# Shaping a nanobody interface against PYRAB12700

The target was the UPF0148 protein PYRAB12700 from Pyrococcus abyssi.

Target sequence: MITDEEIRKVIAPLLLSGAKMLDKHCPKCGSPLFEKDGRVFCPVCEYREKKKREEMKGVEEVLMEKFKDLAFSLPKDVNELMQHLDAMEKLLTIIERYRKLEGRG

Starting nanobody, numbered sequentially rather than by an antibody scheme: QWQLVESGGGLVQAGGSLRLSCTASGFTISNNNNGWYRQTAGNEREWVAFIFYNGYTLYADSVKGRFTISRDNAKNTVYLQMNSLKPEDTAVYYCATLHVDYPSYTSWGQGTPVTVSS

Predicted complex (target, then binder):
Amino acid sequence: MITDEEIRKVIAPLLLSGAKMLDKHCPKCGSPLFEKDGRVFCPVCEYREKKKREEMKGVEEVLMEKFKDLAFSLPKDVNELMQHLDAMEKLLTIIERYRKLEGRG
Amino acid sequence: QWQLVESGGGLVQAGGSLRLSCTASGFTISNNNNGWYRQTAGNEREWVAFIFYNGYTLYADSVKGRFTISRDNAKNTVYLQMNSLKPEDTAVYYCATLHVDYPSYTSWGQGTPVTVSS
């Protein structure tokens, strides 16, 4: 279902920019389809994909900051050091997986 | 099962007014996105006005300030109040519902003709 935010921020400005609202709608989200410069598209689906990519990028930044914190605070004690290195390896794996999801896009 | 029935069209002189009605059966107007389109002979249907489930309204530039879309949820009806009518507004007017729960499906009425004489 398209949201109030999507109607006001995505659909309404598109009409002001000269895009043509069609008499067909997106089977995925229900938004009216639009045509501009010969291209037919669903503006709501495009907006949702952009928003998802930006949200995932924010999560990656948080994970990377934690990785850096561990890297700059490595302890001298061997047991604590091994725990830090293990956590850093796990974080790197998670970050790599997140980057792959963001790139699917 | 799902039906839209338009009414209120007719012949009117330039500068006059008409109110079109579109009554739904089998589904609830306020839960869906509803619009008015119009078509002249030999041309594609063009969008005129739209009211979304949340009450937000949009209008084509050619009708802004003259037409008002509204709904009465108790009567399950969408209206198009057309004021200051021009000969260019002559068309068959269609009511449409873009179903929120069934995104691949649009319901259309049969159309109500409007003729604006000069």
């Amino acid at each position: 279902m398209i949201t109030d935010e999507e109607i006001r921020k995505v659909i309404a400005p598109l009409l002001l920019s000269g895009a043509k609202m069609l008499d067909k709608h997106c089977p995925k989200c229900g938004s009216p389809l639009f045509e501009k410069d010969g291209r037919v598209f669903c503006p709501v689906c495009e907006y949702r994909e952009k928003k998802k990519r930006e949200e995932m990028k924010g999560v990656e930044e948080v994970l990377m900051e934690k990785f850096k914190d561990l890297a700059f605070s490595l302890p001298k004690d061997v047991n604590e050091l091994m725990q830090h290195l293990d956590a850093m390896e796990k974080l790197l794996t998670i970050i790599e997986r997140y980057r792959k999801l963001e790139g699917r896009g | 099962q799902w039906q839209l029935v338009e009414s209120g069209g007719g012949l009117v002189q330039a500068g006059g007014s008409l109110r079109l009605s579109c009554t739904a059966s089998g589904f609830t107007i306020s839960n869906n996105n509803n619009g008015w389109y119009r078509q002249t002979a030999g041309n594609e249907r063009e969008w005129v006005a739209f009211i979304f489930y949340n009450g937000y309204t949009l209008y084509a530039d050619s009708v802004k300030g003259r037409f008002t879309i509204s709904r009465d949820n108790a009567k399950n009806t969408v209206y198009l109040q057309m004021n200051s009518l021009k000969p260019e507004d002559t068309a068959v007017y269609y009511c449409a519902t873009l179903h929120v729960d069934y995104p691949s499906y649009t319901s259309w009425g049969q159309g109500t003709p409007v003729t604006v004489s000069s």

All structures and changes in binding were computed rather than measured, and reflect how favorably a model judged each variant's predicted interface.

## CDR2 and CDR3 against the target's helix and loops

The first design combined L58F in CDR2 with V100Y and S104G in CDR3. In the starting binder, Leu58 lay against Ala12 and Leu15 on the target's helical surface, Val100 touched target Met1, and Ser104 rested on target Pro27. Against the target, the triple variant was predicted to perform better than the start, and it became the working design.

Phe58 also reached target Ile7, Tyr100 added a hydrogen bond to the backbone of target Ile2, and Gly104 only grazed target Cys26 and Pro27. Broader hydrophobic contact or a more adaptable CDR3 backbone may have helped, but this comparison could not separate the three substitutions.

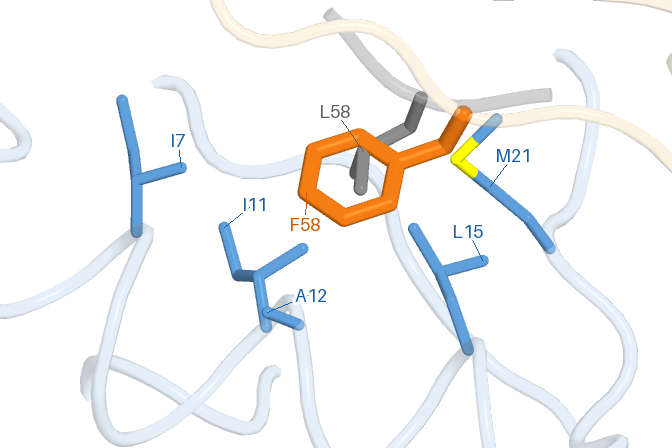
L58F beside target Ile7, Ala12 and Leu15, with the old side chain in gray, the new one in orange and target residues in blue. Throughout, dashed lines are the polar contacts of just the one model drawn; the text follows the consensus of the predictions, so the two can differ.

The next design made L98M in CDR3, where leucine sat against target His25 and Pro32. The variant behaved as a slightly improved binder in the prediction and was carried forward. Methionine touched the same residues, so its flexible, unbranched chain may simply have fitted them a little better.

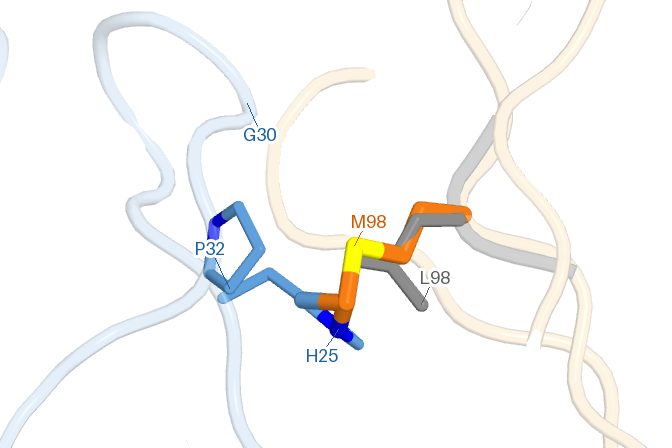
L98M near target His25, Gly30 and Pro32.

P103W replaced a CDR3 proline that contacted target Met1 and Pro27. Predicted affinity was greatly reduced, and the substitution was discarded. The binder could no longer be placed reliably on the target, leaving no contacts to interpret. One possibility is that the indole was too bulky for this site.

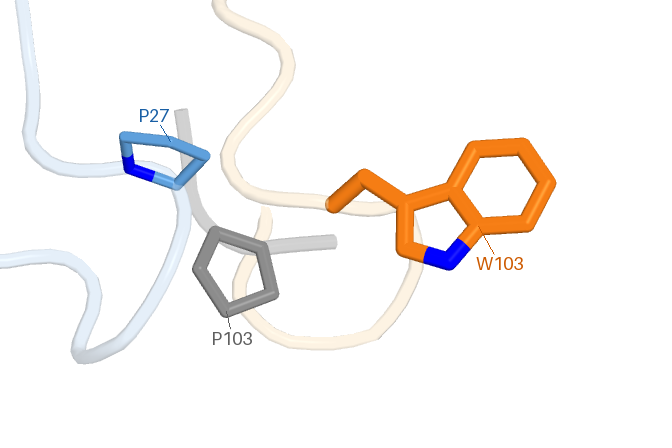
P103W near target Pro27, with the earlier binder superimposed on the new pose.

G104Q gave a side chain to the neighboring glycine, whose backbone by then formed a hydrogen bond with that of target Cys26. With G104Q, the binder was expected to rank below the working design, so glycine stayed. Gln104 leaned on target Pro27, much as the original serine had, and the backbone bond was lost. Glycine probably allowed a close approach of the two main chains that a side chain hindered.

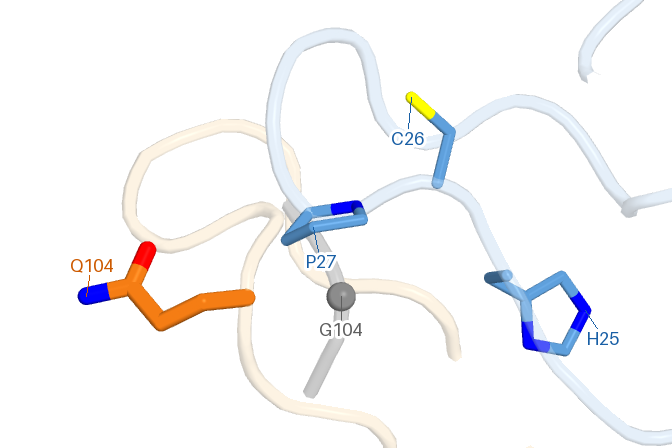
G104Q beside target His25, Cys26 and Pro27.

## The aromatic face of CDR2 and the middle of CDR3

F52Y, Y53I and Y56N changed CDR2 together. Binder Phe52 lay among target Ile2, Ile7, Ile11 and Pro32. Tyr53 touched target Ile2 and Ile7 and hydrogen-bonded to the target backbone at Ile2 and Asp4, while Tyr56 met target Ile7 and Arg8. This form was predicted to perform far worse than the working design and was dropped.

No dependable binding arrangement emerged. Putting a hydroxyl into a hydrophobic patch and removing two aromatic rings could each have been costly, but no single substitution could be blamed.

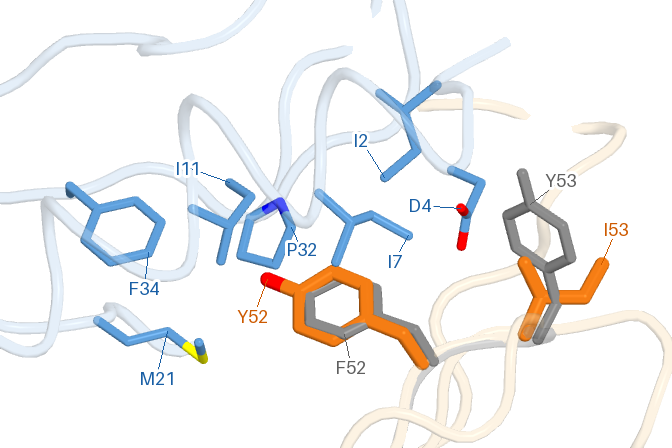
F52Y and Y53I with target residues including Ile2, Asp4, Ile7, Ile11 and Pro32.

P103L returned to the binder proline lying against target Met1 and Pro27. The variant was modelled as an improved binder and became the working design. Leu103 kept the contact with target Pro27 and exchanged Met1 for Cys29. A medium-sized aliphatic side chain appeared to suit this nonpolar patch, and release from proline's backbone constraint may have contributed.

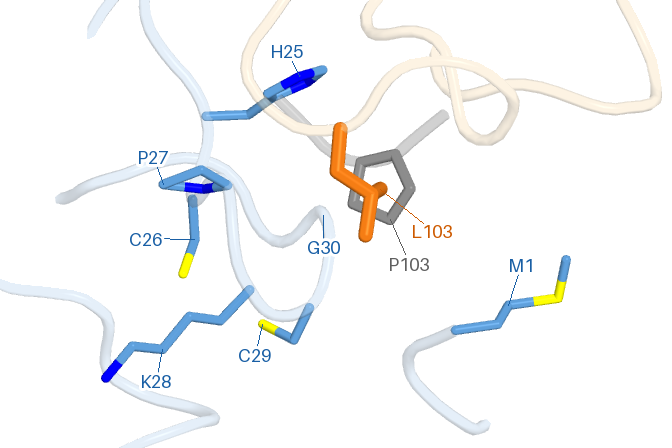
P103L beside target Met1 and the loop from His25 to Gly30.

F58L restored the original leucine where the binder's phenylalanine covered target Ile7, Ala12 and Leu15. Computed affinity was essentially unchanged, and Phe58 was retained. Leucine lost target Ile7 but held Ala12 and Leu15. Elsewhere, a salt bridge from binder Arg45 to target Asp23 disappeared, and one from binder Glu44 to target Lys20 formed. Either hydrophobic side chain seemed adequate here.

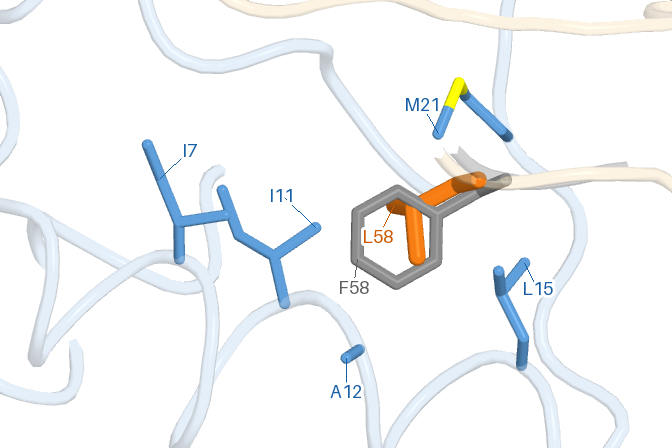
F58L near target Ile7, Ile11, Ala12, Leu15 and Met21.

Y100V reversed another early substitution, at a tyrosine that now touched only target Met1. With Y100V, the binder was predicted to rank slightly above the working design, and valine was adopted. It preserved the Met1 contact, while binder Met98 gained one with target Asp23. Tyrosine's earlier hydrogen bond had already gone, so the ring may have been adding bulk for little return.

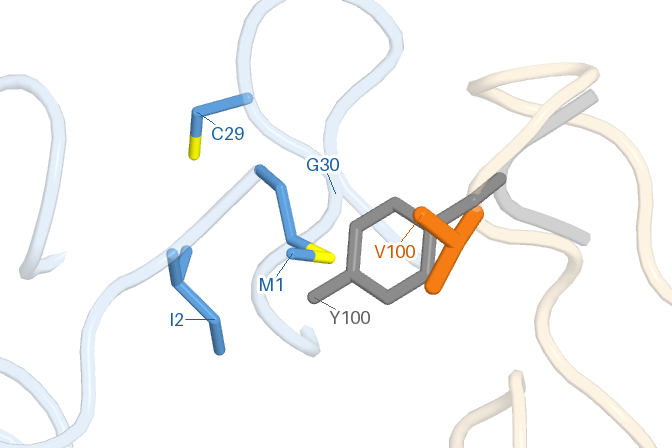
Y100V near target Met1, Ile2, Cys29 and Gly30.

L103E introduced a carboxylate where the binder's leucine rested on target Pro27 and Cys29. The L103E form performed far worse than the working design in the prediction and was set aside. Glu103 left target Pro27, lay along Lys28, Cys29 and Gly30, and hydrogen-bonded to the backbone of Met1. Binder Met98 also lost target Asp23 and Lys24. The new bond probably could not repay the lost packing and the cost of partly desolvating a charge.

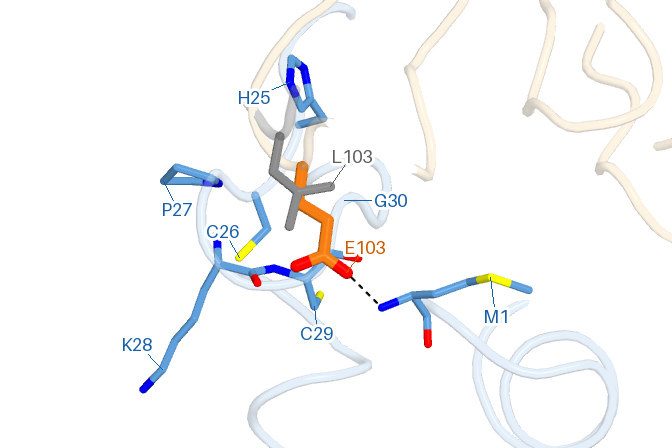
L103E with target Met1 and the segment from His25 to Gly30.

F52L exchanged the CDR2 ring that contacted target Ile2, Ile7, Ile11 and Pro32 for an aliphatic side chain. The variant was modelled as a severely compromised binder, so Phe52 remained. Its position on the target was too uncertain for contacts to be read. Phenylalanine had bridged the target's N-terminal region and Pro32, a role that may have depended on its size and flat shape as well as its hydrophobicity.

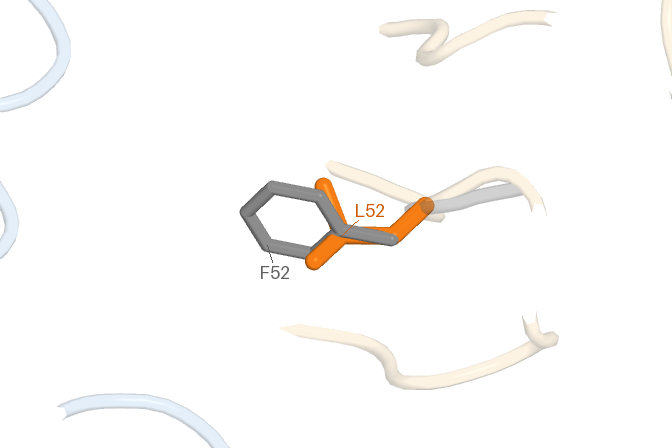
F52L, with the earlier binder superimposed on the new pose.

Another design combined Y53H, V100Y and L103E. Binder Tyr53 touched target Met1 and Ile2 and hydrogen-bonded to Asp4 and the Ile2 backbone. Val100 met target Met1, and Leu103 covered target Pro27 and Cys29. Predicted affinity fell sharply, and none of the substitutions was kept.

His53 retained the bond to target Ile2 but lost Asp4. Tyr100 bonded to the backbone of target Met1 and reached Cys29, while Glu103 scarcely brushed target Pro27. Glutamate had been damaging alone and might have accounted for the decline, leaving the effect of histidine unresolved.

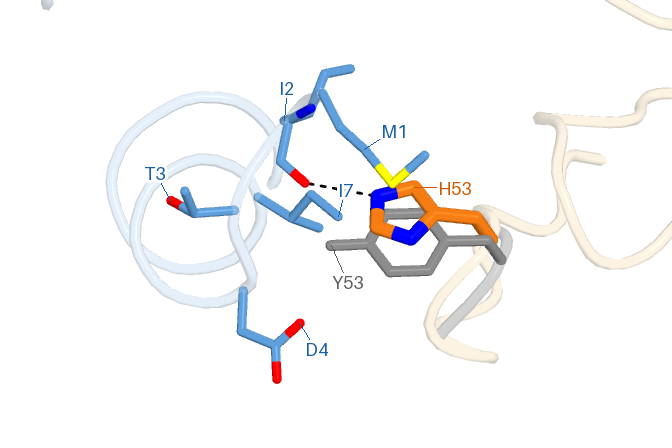
Y53H beside target Met1, Ile2, Thr3, Asp4 and Ile7.

## Along the target loop from Leu22 to Pro32

M98L put leucine back where the binder's methionine now spanned target Asp23, Lys24, His25 and Pro32. With M98L, the binder was expected to rank far below the working design, and methionine stayed. Leu98 touched only target His25, and framework Tyr37 lost both its packing and its hydrogen bond with target Leu22. The penalty far exceeded the slight gain from L98M, suggesting that methionine's reach mattered more once binder positions 100 and 103 had changed.

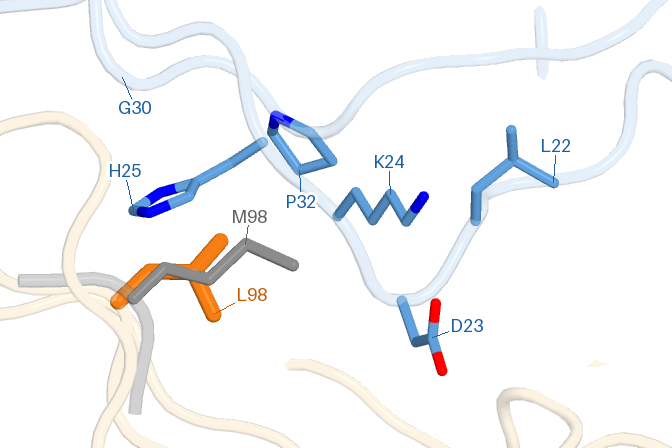
M98L near target Leu22, Asp23, Lys24, His25 and Pro32.

T106N altered a CDR3 threonine that made only glancing contact with target Asp23 and His25. This form was predicted to perform worse than the working design and was not retained. Asn106 hydrogen-bonded to target His25 and the Asp23 backbone, but binder Met98 lost target Asp23 and Lys24, and binder Tyr37 no longer packed against target Leu22. The added polar bonds may have come at the expense of more valuable packing nearby.

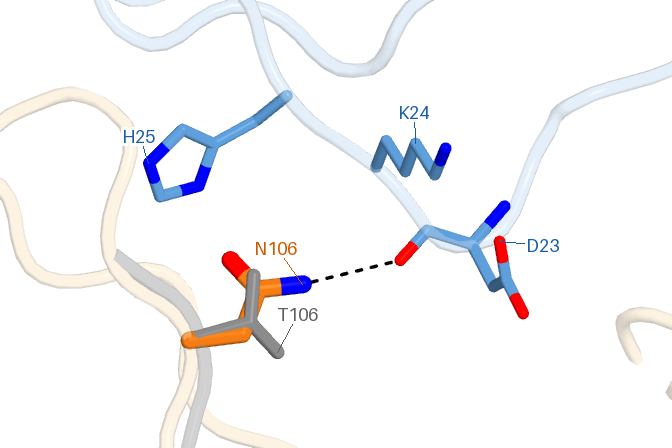
T106N beside target Asp23, Lys24 and His25.

T57I, V100T and L103G were made together. Thr57 in CDR2 had no consistent target contact, Val100 touched target Met1, and Leu103 lay on target Pro27 and Cys29. The variant behaved as a much weaker binder in the prediction and was rejected.

Ile57 still had no steady partner, Thr100 kept target Met1, and Gly103 only skimmed target His25 and Pro27. Binder Phe50 also lost target Pro32, and Phe58 lost target Ile7. Removal of the leucine side chain was a plausible cause, although it was not tested alone.

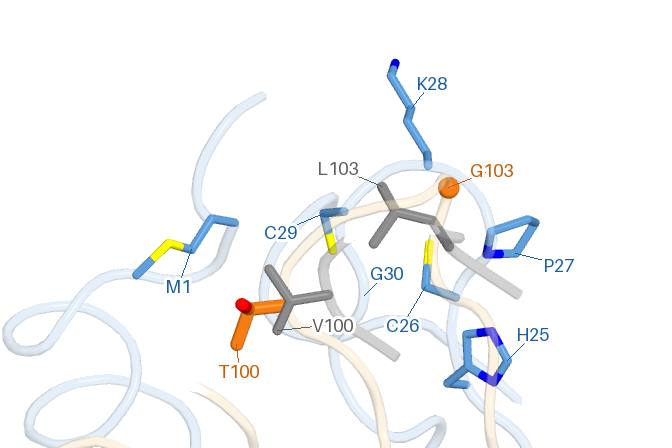
L103G and V100T near target Met1 and the loop from His25 to Gly30.

## The interface as a whole

The best design carried L58F, L98M, P103L and S104G. It was predicted to bind far better than the starting nanobody, with moderate confidence in the modelled interface.

Final sequence: QWQLVESGGGLVQAGGSLRLSCTASGFTISNNNNGWYRQTAGNEREWVAFIFYNGYTFYADSVKGRFTISRDNAKNTVYLQMNSLKPEDTAVYYCATMHVDYLGYTSWGQGTPVTVSS

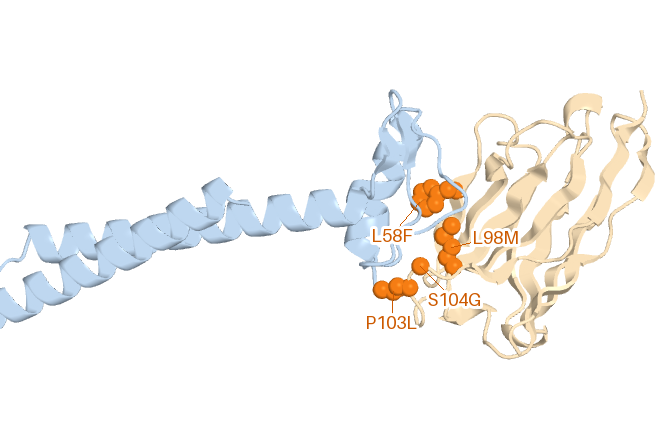
The final complex, with the target in pale blue, the binder in pale orange and side chains that differ from the start as orange spheres.

The predictions favored an aromatic CDR2 face against the target's N-terminal region. Binder Phe52 was central, reaching from target Ile2, Ile7 and Ile11 across to Pro32, while Tyr53 and Asn54 hydrogen-bonded to target Asp4. Binder position 58 accepted either leucine or phenylalanine. Framework Tyr37, Arg45, Trp47 and Trp108 extended the interface over target Leu15 and Met21 to Asp23, although none was varied.

In CDR3, the predictions favored a long, flexible methionine at 98 along target Asp23 to His25, and a medium-sized hydrophobic leucine at 103 against target Pro27 and Cys29. Glycine was preferred at 104, where the backbone met the target loop, and compact valine had a slight edge over tyrosine at 100. The changes to avoid, by the same predictions, were leucine at 52 or, in the final context, at 98, tryptophan or glutamate at 103, glutamine at 104, and polar substitutions such as T106N that gained hydrogen bonds while neighboring packing was lost.